How a nanobody meets Tyr85 on a PadR family regulator

Tyr85 is the residue to look at first. It belongs to the target, a PadR family transcriptional regulator from Bacillales, and it sits on a helix with an aromatic ring that can be packed against and a hydroxyl that can form a hydrogen bond. Around it lie greasy Leu81, Ala84 and Met89, and acidic Glu88. Nearby, Lys56 and Lys57 bring positive charge, and Gln58 is polar.

Target sequence: MRSDILRGHLDSIILRLLREGDSYGYELSKTISRWTAGKFEIKEATLYAVFQRLEKKQLIDSYFGERTHGGKRKYYTITPLGRAYLHEMVNEWREVKEIVDTFLEGTDE

The binder is a nanobody, a single antibody domain that reaches its target mainly through three loops, CDR1 to CDR3. Residues are numbered sequentially along each chain.

Starting binder sequence: QVQLQESGGGLVQPGGSLRLSCAASGTTYSLLLMGWYRQAPGKERELVASIFRSGSKNYAESVEGRFTISRDNVKNTLYLQMNSLKPEDTAMYYCRDMDRDSWGQGTQVTVSS

Co-folded model of the target and the binder:
């Protein structure tokens, strides 16, 4: 799969995972790999950029929690605005999928 | 690029009303999430209200019930109806495209006797 195909959906993917519970970068990257059976491996730099963007939009917050070798671990939590944003994005994705499927489904027989 | 221009600010007495407008121009095809922010002297800029293209709305506790955000997706214009104004509502009010992090120049609202 071309690495840039998911670029426009990373915000929604991270919000969807955080809807399940607060999490941190490494855990999220492993969950993405597991849920996609290794088909998508998000780079750390890309994931950090998503966190910064979502925080700036006030869709997520962060706090420090349990200790690690390098200090306290930074956790992310979805905000009420972030949950509303995810809902809007899911509805838009459904519409996009219907449009694209109209033209692409059944063409590779 | 989206360009934002606020209008409708002014001086009003306590209990009065104002309607703010924000005209969006440029690349407006995906104004998914728009918001009104305000900044009082010496304070941080705070989110007052936000609205999705779908019409779904969110308000700060301090203004809920008094302010109403709305948008016209045909004109690409965002509105803030401000009722029952208090001196504490005195601030510079800013329109924001929250997806592109674009800001207007602001419009002053002053609530005083």
């Amino acid at each position: 799969m071309r690495s840039d195909i998911l670029r426009g959906h990373l915000d929604s993917i991270i919000l969807r995972l955080l809807r399940e519970g607060d999490s941190y970068g490494y855990e999220l990257s492993k969950t993405i790999s597991r849920w996609t059976a290794g088909k998508f491996e998000i780079k750390e730099a890309t994931l950090y950029a998503v966190f910064q963007r979502l925080e700036k939009k006030q869709l997520i917050d962060s706090y420090f929690g349990e200790r690690t070798h390098g200090g306290k671990r930074k956790y992310y939590t979805i905000t009420p605005l972030g949950r509303a944003y995810l809902h809007e994005m899911v509805n838009e994705w459904r519409e996009v999928k219907e449009i694209v499927d109209t033209f692409l489904e059944g063409t590779d027989e | 690029q989206v360009q934002l221009q606020e209008s409708g600010g002014g001086l009003v007495q306590p209990g009065g009303s104002l309607r703010l407008s924000c005209a969006a121009s440029g690349t407006t095809y995906s104004l998914l999430l728009m918001g009104w922010y305000r900044q009082a002297p010496g304070k941080e800029r705070e989110l007052v209200a936000s609205i999705f293209r779908s019409g779904s709305k969110n308000y700060a506790e301090s203004v809920e019930g008094r302010f109403t955000i709305s948008r016209d997706n045909v004109k690409n214009t965002l509105y803030l109806q401000m009722n029952s104004l208090k001196p504490e509502d005195t601030a510079m009010y800013y329109c924001r495209d929250m997806d592109r992090d674009s800001w207007g120049q602001g419009t002053q609202v002053t609530v005083s006797s």

In the starting design, CDR1 residues Leu32 and Leu33 pack on the target's Tyr85, and Leu32 also reaches Met89. In CDR2, Phe52 covers Leu81, Ala84, Tyr85 and Glu88, while Ser54 and Ser56 hydrogen-bond to Glu88. In CDR3, Asp99 pairs with Lys57 and hydrogen-bonds to Tyr85, and Asp101 pairs with Lys56. Framework Tyr37 hydrogen-bonds to Gln58. Structures and rankings alike are computed, not measured: each verdict is a prediction resting on the score of a modelled interface.

What happens when all three loops change at once, with Leu33→Ile/Ser56→Pro/Asp101→Glu? The old residues pack on Tyr85, hydrogen-bond to Glu88, and form a salt bridge with Lys56, in that order. This mutant ranks worse than the starting design, which remains the best design so far. The model settles on no reliable placement, so the new contacts can't be read. Proline's side chain cannot hydrogen-bond as serine's does, which may contribute, but the three mutations aren't separated.

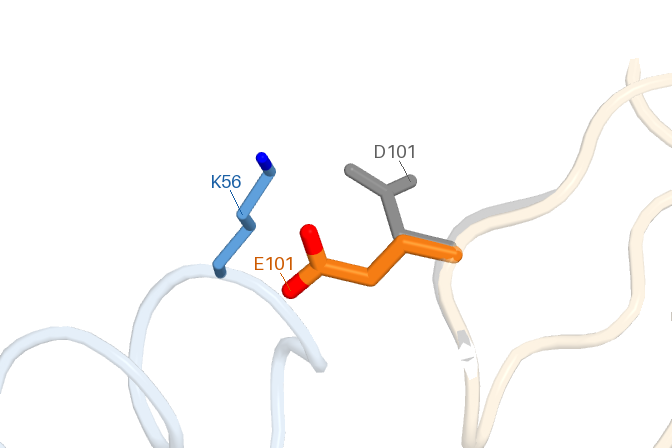
Binder mutation Asp101→Glu near target Lys56, laid onto the earlier design's pose, with the old side chain gray, the new one orange and the target's residues blue. Throughout, dashed lines are the polar contacts of just the one model drawn; only those that persist from model to model count as bonds in the text.

Can CDR2 trade its aromatic ring for something more compact? The next mutant is Ser50→Ile/Phe52→Pro. Ser50 makes only marginal contact with the target's Leu81, whereas Phe52 lies across Leu81, Ala84, Tyr85 and Glu88. By the score the mutant is inferior, and the starting design is kept. Its pose is too uncertain to show new contacts. Proline is much smaller than phenylalanine and has no ring of that kind to offer Tyr85, a likely part of the loss.

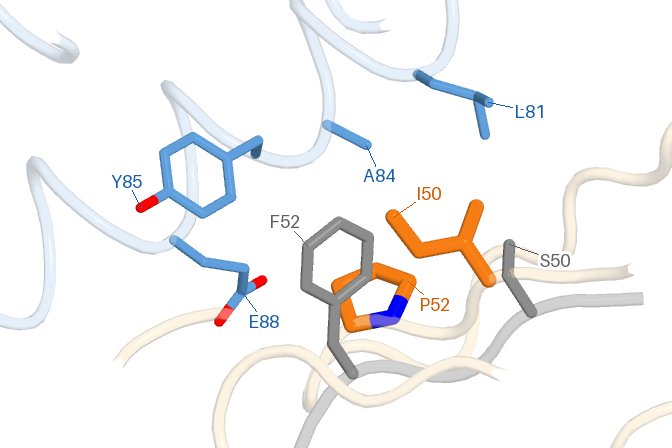
Binder mutations Phe52→Pro and Ser50→Ile, with target residues Leu81, Ala84, Tyr85 and Glu88.

How would the site take a polar residue in CDR1 and an aromatic one in CDR3? In Leu32→Gln/Asp99→Tyr, the old leucine packs on the target's Tyr85 and Met89, and the old aspartate holds Lys57 and Tyr85. The mutant ranks worse and isn't carried forward. Again no dependable pose emerges. Tyrosine lacks aspartate's negative charge, so the pairing with Lys57 probably suffers; glutamine is also less suited to a greasy surface.

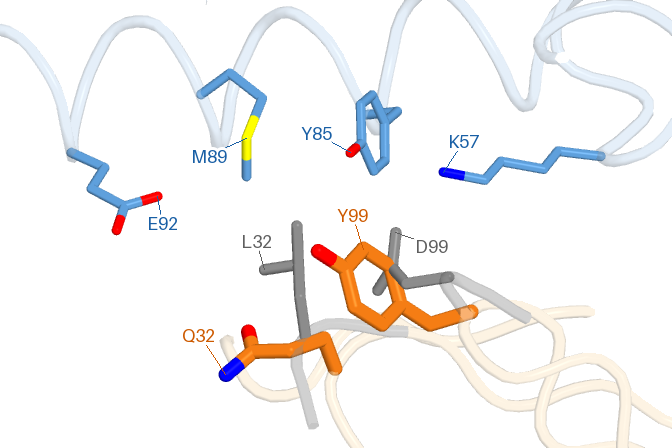
Binder mutations Asp99→Tyr and Leu32→Gln, with target residues Lys57, Tyr85, Met89 and Glu92.

Suppose the mutations are Phe52→Asn/Asn58→Asp/Asp101→Leu. Phe52 is the broad CDR2 contact already described, Asn58 merely grazes the target's Leu81, and Asp101 pairs with Lys56. Would this redistribution of charge and grease pay? It doesn't: the mutant is inferior by the score, and the starting design stands. The new contacts are unresolved. Leucine cannot form a salt bridge with Lys56, which is one plausible cost among three changes.

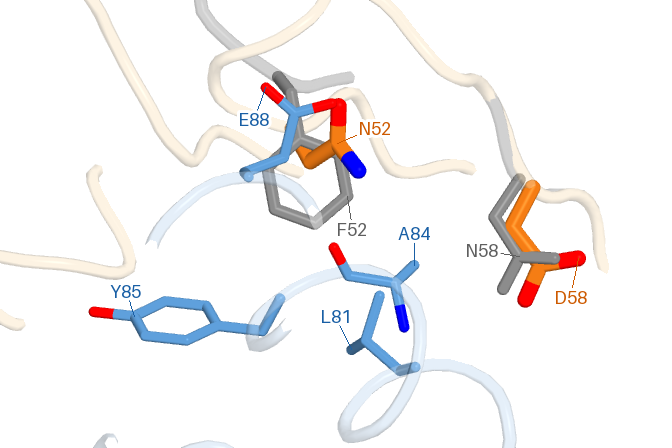
Binder mutations Phe52→Asn and Asn58→Asp, laid onto the earlier design's pose, with target residues Leu81, Ala84, Tyr85 and Glu88.

What if position 32 stays greasy but gains a ring? The mutant is Leu32→Phe/Arg100→Asn. Leu32 packs on the target's Tyr85 and Met89; Arg100, in CDR3, has no steady contact with the target. This one ranks far better and becomes the best design so far, so both mutations carry forward. Phe32 now packs on Tyr85, Glu88, Met89 and Glu92, while Asn100 still touches nothing steadily. The larger aromatic side chain probably helps by covering more of the helix, though a contribution from position 100 can't be excluded.

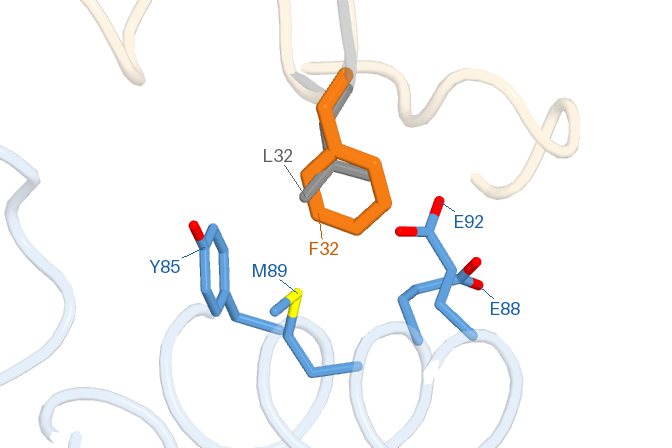
Binder mutation Leu32→Phe, with target residues Tyr85, Glu88, Met89 and Glu92.

Where does an extra ring in CDR2 lead, if a small polar side chain is removed alongside? Ser54→Gly/Asn58→Tyr replaces a serine that hydrogen-bonds to the target's Glu88 and an asparagine that packs on Leu81. The mutant ranks worse, and the best design so far is unchanged. Tyr58 still packs on Leu81, but Gly54 has no steady contact. Glycine has no side chain with which to replace the lost hydrogen bond, a likely reason for the drop.

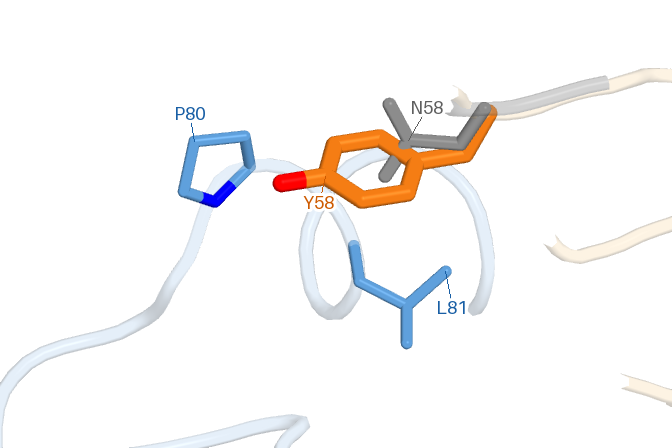
Binder mutation Asn58→Tyr, with target residues Pro80 and Leu81.

How much do the two phenylalanines matter? Phe32→Ile/Phe52→Ala changes both. Phe32 packs on the target's Tyr85, Glu88, Met89 and Glu92, and Phe52 on Leu81, Ala84, Tyr85 and Glu88. By the score this mutant is far inferior, and it is dropped. The model gives no trustworthy new arrangement. Both replacements are smaller and lack an aromatic ring, so a loss of packing is the natural inference, without telling us which position costs more.

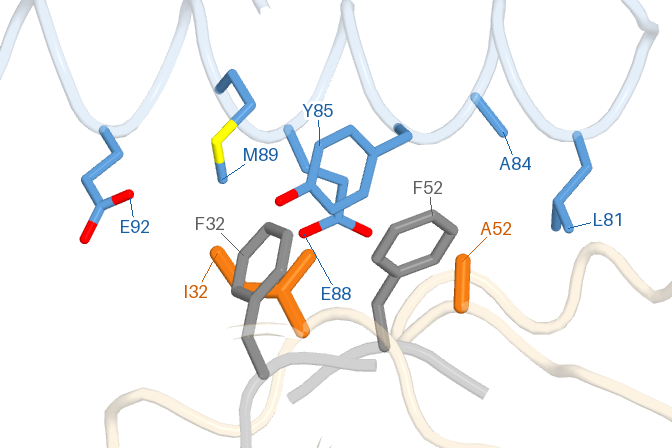
Binder mutations Phe32→Ile and Phe52→Ala, with target residues Leu81, Ala84, Tyr85, Glu88, Met89 and Glu92.

Could subtler changes matter? Take Tyr29→Ser/Ser56→Asn/Asn58→Val. Tyr29 in CDR1 has no steady target contact, Ser56 hydrogen-bonds to the target's Glu88, and Asn58 packs on Leu81. The mutant ranks better, and all three mutations join the best design so far. The listed contacts are the same: Asn56 keeps the bond to Glu88, and Val58 keeps the packing on Leu81. Valine's nonpolar side chain may suit leucine better than asparagine's does, but the contacts alone don't explain the gain.

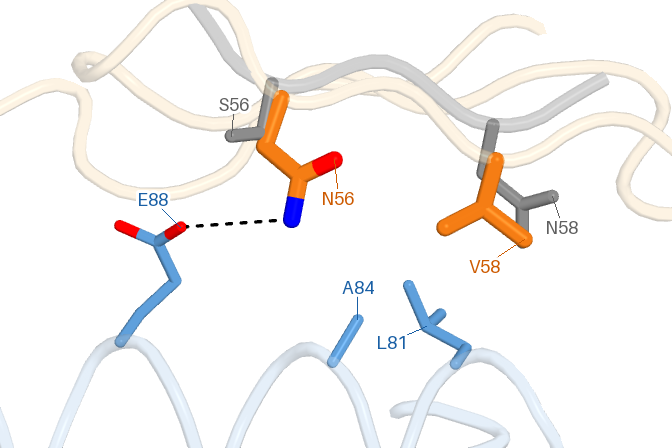
Binder mutations Ser56→Asn and Asn58→Val, with target residues Leu81, Ala84 and Glu88.

Does position 56 need a side chain, and can lysine stand in for arginine at 96? The mutant Asn56→Gly/Arg96→Lys asks both. Asn56 hydrogen-bonds to the target's Glu88, and the side chain of Arg96, in CDR3, hydrogen-bonds to the backbone of Lys56. The result is inferior by the score, so neither mutation is kept. Gly56 has only a faint contact with Glu88, and Lys96 makes no steady one. The likely cost is two lost hydrogen bonds; lysine keeps the positive charge, but not the contact.

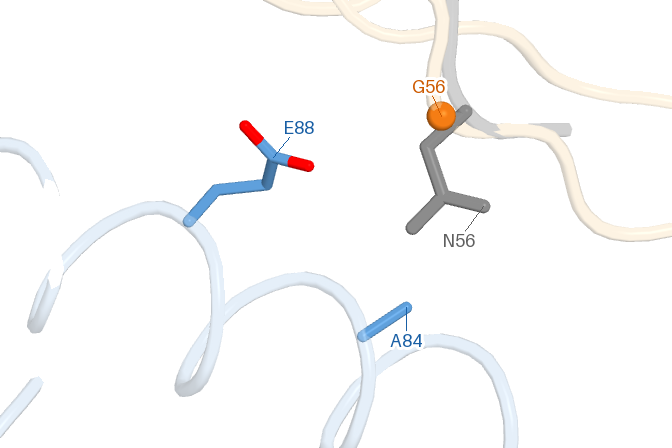
Binder mutation Asn56→Gly, with target residues Ala84 and Glu88.

What does a greasy residue do where Asp99 stands? In Ser54→Gly/Asp99→Leu, the old serine hydrogen-bonds to the target's Glu88, and the old aspartate forms a salt bridge with Lys57 and a hydrogen bond to Tyr85. The mutant ranks far worse and goes no further. No confident arrangement replaces the old one. Leucine has no charge for Lys57 and glycine no side chain for Glu88, so lost polar contacts are the probable cause.

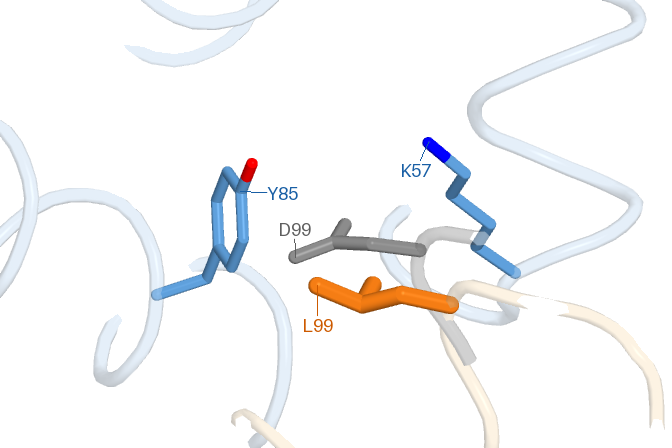
Binder mutation Asp99→Leu, with target residues Lys57 and Tyr85.

Is there room for a still larger ring at position 32? Phe32→Trp comes with Met98→Ile. Phe32 packs on the target's Tyr85, Glu88 and Met89, while Met98 in CDR3 has slight contact with Lys57, Gln58 and Leu81. This mutant is superior by the score, and both mutations are carried forward. Trp32 packs on Tyr85, Glu88, Met89 and Glu92, and also hydrogen-bonds to Glu92. Ile98 packs on Lys57, and the unchanged Val58 now reaches Pro80. Tryptophan offers both a larger surface and a polar NH group, which plausibly helps, though Ile98 may share the credit.

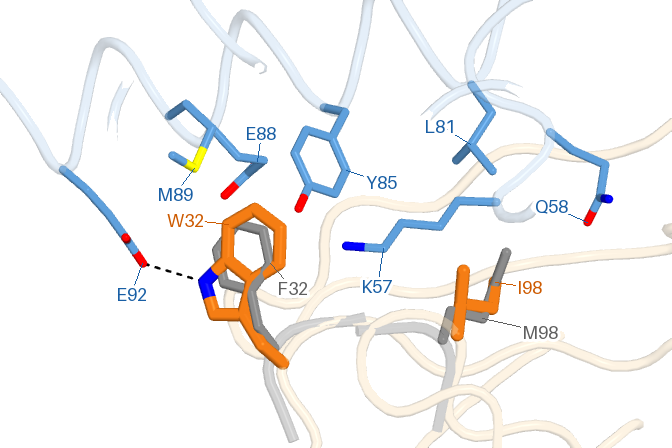
Binder mutations Phe32→Trp and Met98→Ile, with target residues Lys57, Gln58, Leu81, Tyr85, Glu88, Met89 and Glu92.

With Trp32 in place, how tolerant is its neighbour? The mutant Leu33→Gln/Ser50→Gly replaces a leucine packed on the target's Leu81 and Tyr85, and a serine just grazing Leu81. It ranks far worse, leaving the best design so far as it was. Gln33 keeps Tyr85 but not Leu81, and Gly50 has no steady contact. Trp32 loses its packing on Tyr85, Glu88 and Met89. New contacts appear, including a salt bridge from binder Arg53 to target Glu95, but they evidently don't compensate. A polar side chain in a greasy spot may be part of the problem.

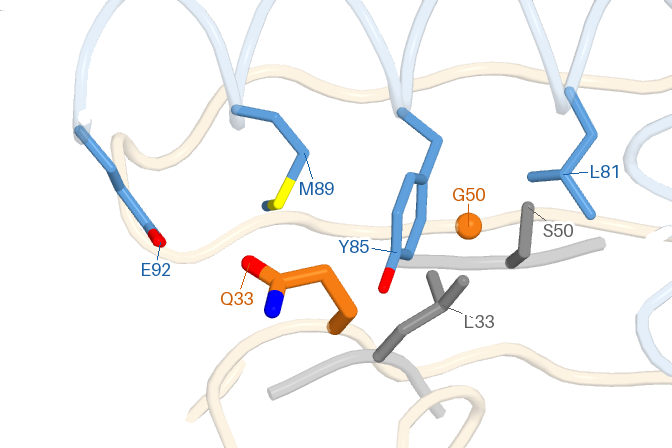
Binder mutations Leu33→Gln and Ser50→Gly, with target residues Leu81, Tyr85, Met89 and Glu92.

Would a bigger ring also serve CDR3? Consider Ser50→Arg/Ile98→Trp/Asp99→Ser. Ser50 has marginal contact with the target's Leu81, Ile98 packs on Lys57, and Asp99 pairs with Lys57 while hydrogen-bonding to and packing on Tyr85. The answer is no: this mutant is far inferior by the score and is set aside. Its new contacts can't be read with confidence. Serine has no negative charge to pair with Lys57, a likely loss, but the effect of Trp98 remains tangled with the others.

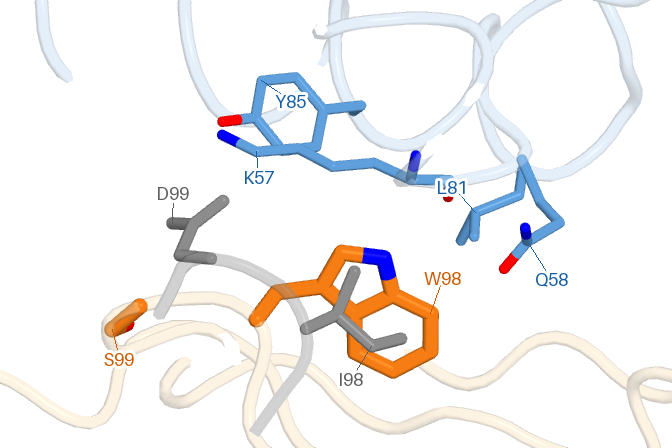
Binder mutations Asp99→Ser and Ile98→Trp, laid onto the earlier design's pose, with target residues Lys57, Gln58, Leu81 and Tyr85.

Both CDR2 partners of the target's Glu88 change in Ser54→Tyr/Asn56→Thr. Each old residue hydrogen-bonds to that glutamate; can the new pair do the same job? The mutant ranks far worse and isn't adopted. Thr56 keeps its hydrogen bond, but Tyr54 finds no steady contact. Tyrosine's bulk may be awkward where serine fits, yet one lost bond hardly accounts for so large a drop.

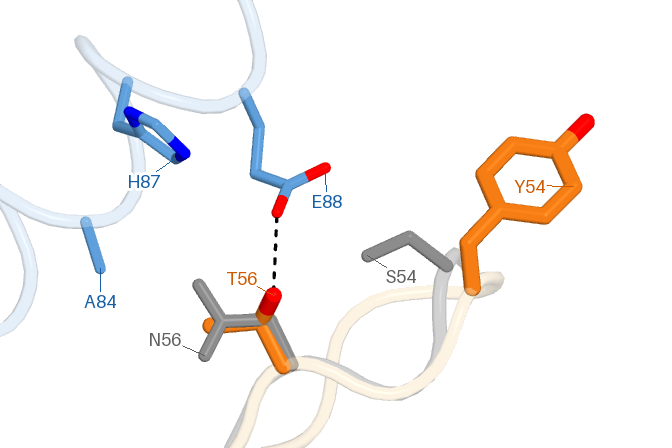
Binder mutations Asn56→Thr and Ser54→Tyr, with target residues Ala84, His87 and Glu88.

Can the charge in CDR3 be reversed? Ser54→Thr/Asp99→Arg/Asp101→Ile tests it in company. The old residues hydrogen-bond to the target's Glu88, hold Lys57 and Tyr85, and pair with Lys56, respectively. By the score the mutant falls far below the best design so far, which is retained. Thr54 keeps its bond and packs on Glu88. Arg99 forms a salt bridge with Glu92, and its backbone hydrogen-bonds to Lys57; Ile101 packs on Lys56 and Lys57. What's missing is both aspartate–lysine salt bridges, the likeliest cost.

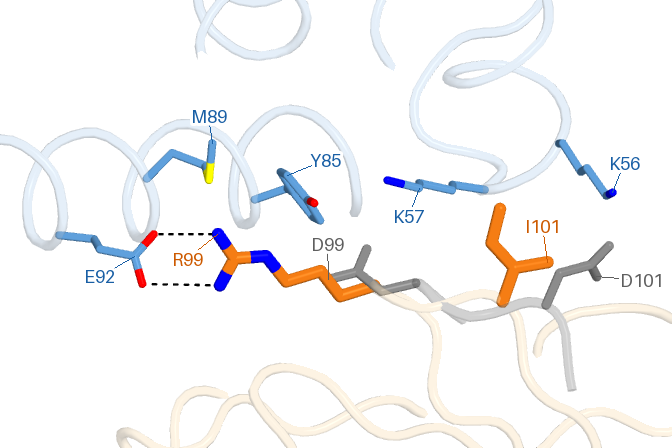
Binder mutations Asp99→Arg and Asp101→Ile, with target residues Lys56, Lys57, Tyr85, Met89 and Glu92.

What follows from trimming position 33 while lengthening 58? In Leu33→Ala/Val58→Ile/Arg96→Lys, Leu33 packs on the target's Leu81 and Tyr85, Val58 on Pro80 and Leu81, and Arg96 hydrogen-bonds to Gln58 and to the backbone of Lys56. This mutant ranks far worse and is discarded. Ala33 has only slight contact with Tyr85, Ile58 swaps Pro80 for Ala84, and Lys96 holds nothing steadily. Phe52 loses Leu81 and Trp32 loses its packing on Glu92. Alanine's small size probably leaves Tyr85 less covered, but the blame is shared.

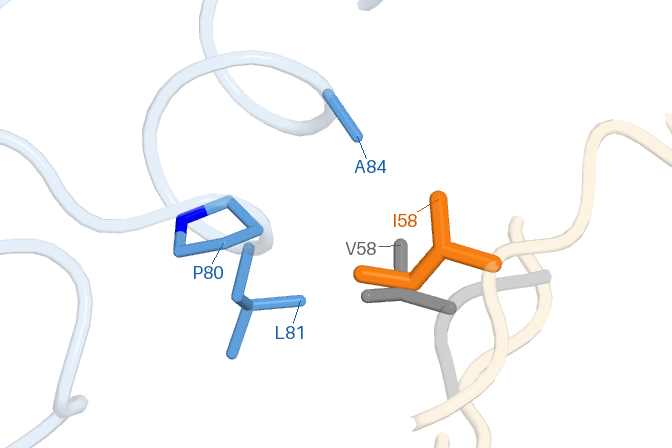
Binder mutation Val58→Ile, with target residues Pro80, Leu81 and Ala84.

If alanine is small for position 33, what about phenylalanine? It arrives as Leu33→Phe/Phe52→Asn, changing a leucine packed on the target's Leu81 and Tyr85 and a phenylalanine packed on Leu81, Ala84, Tyr85 and Glu88. The mutant is far inferior by the score, so the best design so far holds. Phe33 does add Ala84 to its contacts. Asn52, however, keeps only packing on Glu88 and a hydrogen bond to the backbone of Ala84, while Trp32 loses its packing on Tyr85 and its bond to Glu92. Asparagine's smaller, polar side chain is a likely weakness at 52.

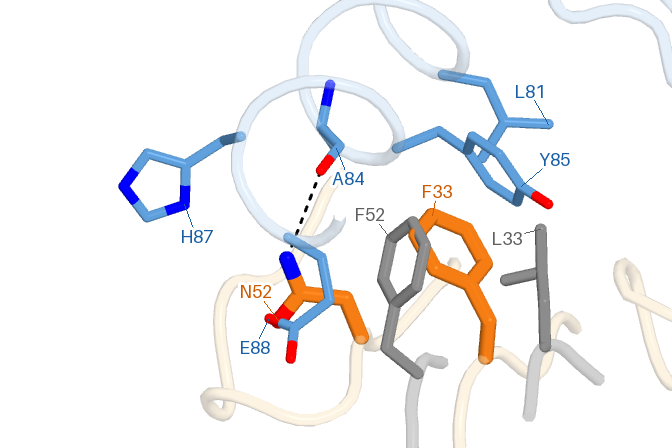
Binder mutations Phe52→Asn and Leu33→Phe, with target residues Leu81, Ala84, Tyr85, His87 and Glu88.

Finally for position 96, does a shorter polar side chain suffice? The mutant is Ser54→Asn/Arg96→Asn. Ser54 hydrogen-bonds to the target's Glu88; Arg96 does so to Gln58 and the backbone of Lys56. It ranks far worse and is rejected. Asn54 keeps the bond to Glu88, but Asn96 has no steady contact. Binder Tyr37 loses its bond to Gln58, Phe52 its packing on Leu81, and Val58 its packing on Pro80. Asparagine is shorter than arginine, which may be why those bonds vanish.

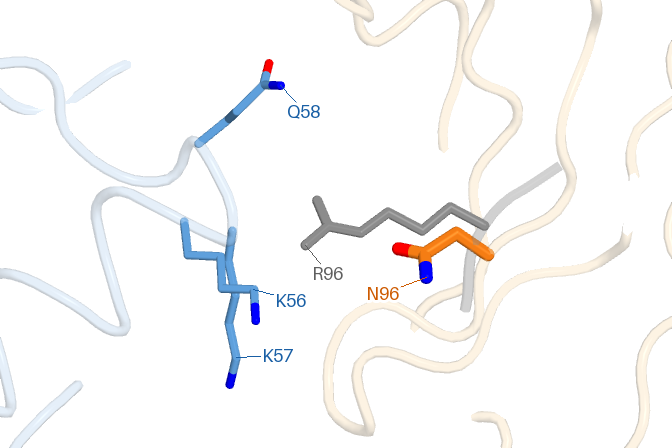
Binder mutation Arg96→Asn, with target residues Lys56, Lys57 and Gln58.

The overall best is therefore the design with Trp32 and Ile98, which also carries Ser29, Asn56, Val58 and Asn100. It ranks far better than the starting design, and its predicted interface is modelled with confidence.

Final binder sequence: QVQLQESGGGLVQPGGSLRLSCAASGTTSSLWLMGWYRQAPGKERELVASIFRSGNKVYAESVEGRFTISRDNVKNTLYLQMNSLKPEDTAMYYCRDIDNDSWGQGTQVTVSS

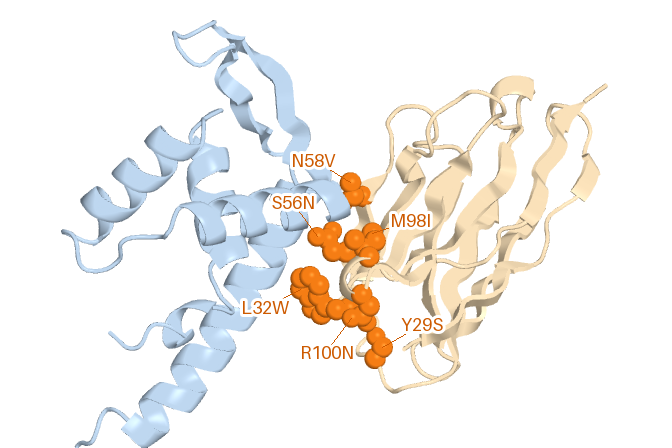
The whole final complex, with the target pale blue, the binder pale orange, and the side chains that differ from the start shown as orange spheres.

What does this target want from a binder? The predictions favor a broad aromatic side chain at position 32, over Tyr85 and Met89: phenylalanine and then tryptophan rise, while glutamine and isoleucine appear in mutants that fall. They also favor keeping Phe52 over Leu81, Ala84 and Tyr85, and Leu33 beside it. Isoleucine, glutamine, alanine and phenylalanine at 33 all appear in losing mutants, but always with other mutations.

Toward Glu88, small polar side chains look best: serine at 54 and asparagine at 56. Keeping that hydrogen bond isn't enough by itself, as the mutants with Thr54, Asn54 and Thr56 show. Valine at 58 suits the greasy patch of Pro80 and Leu81, though its share of the gain is unproven.

Toward the lysines, the predictions favor aspartate at both 99 and 101, and arginine at 96, whose contacts neither lysine nor asparagine reproduces. Isoleucine at 98 is a reasonable companion. What to avoid is losing the negative charge facing Lys56 and Lys57, shrinking the ring at 52, or removing the side chains that meet Glu88. Since every mutant combines mutations, these are leanings rather than separate proofs, and whether any of these designs really binds remains unknown.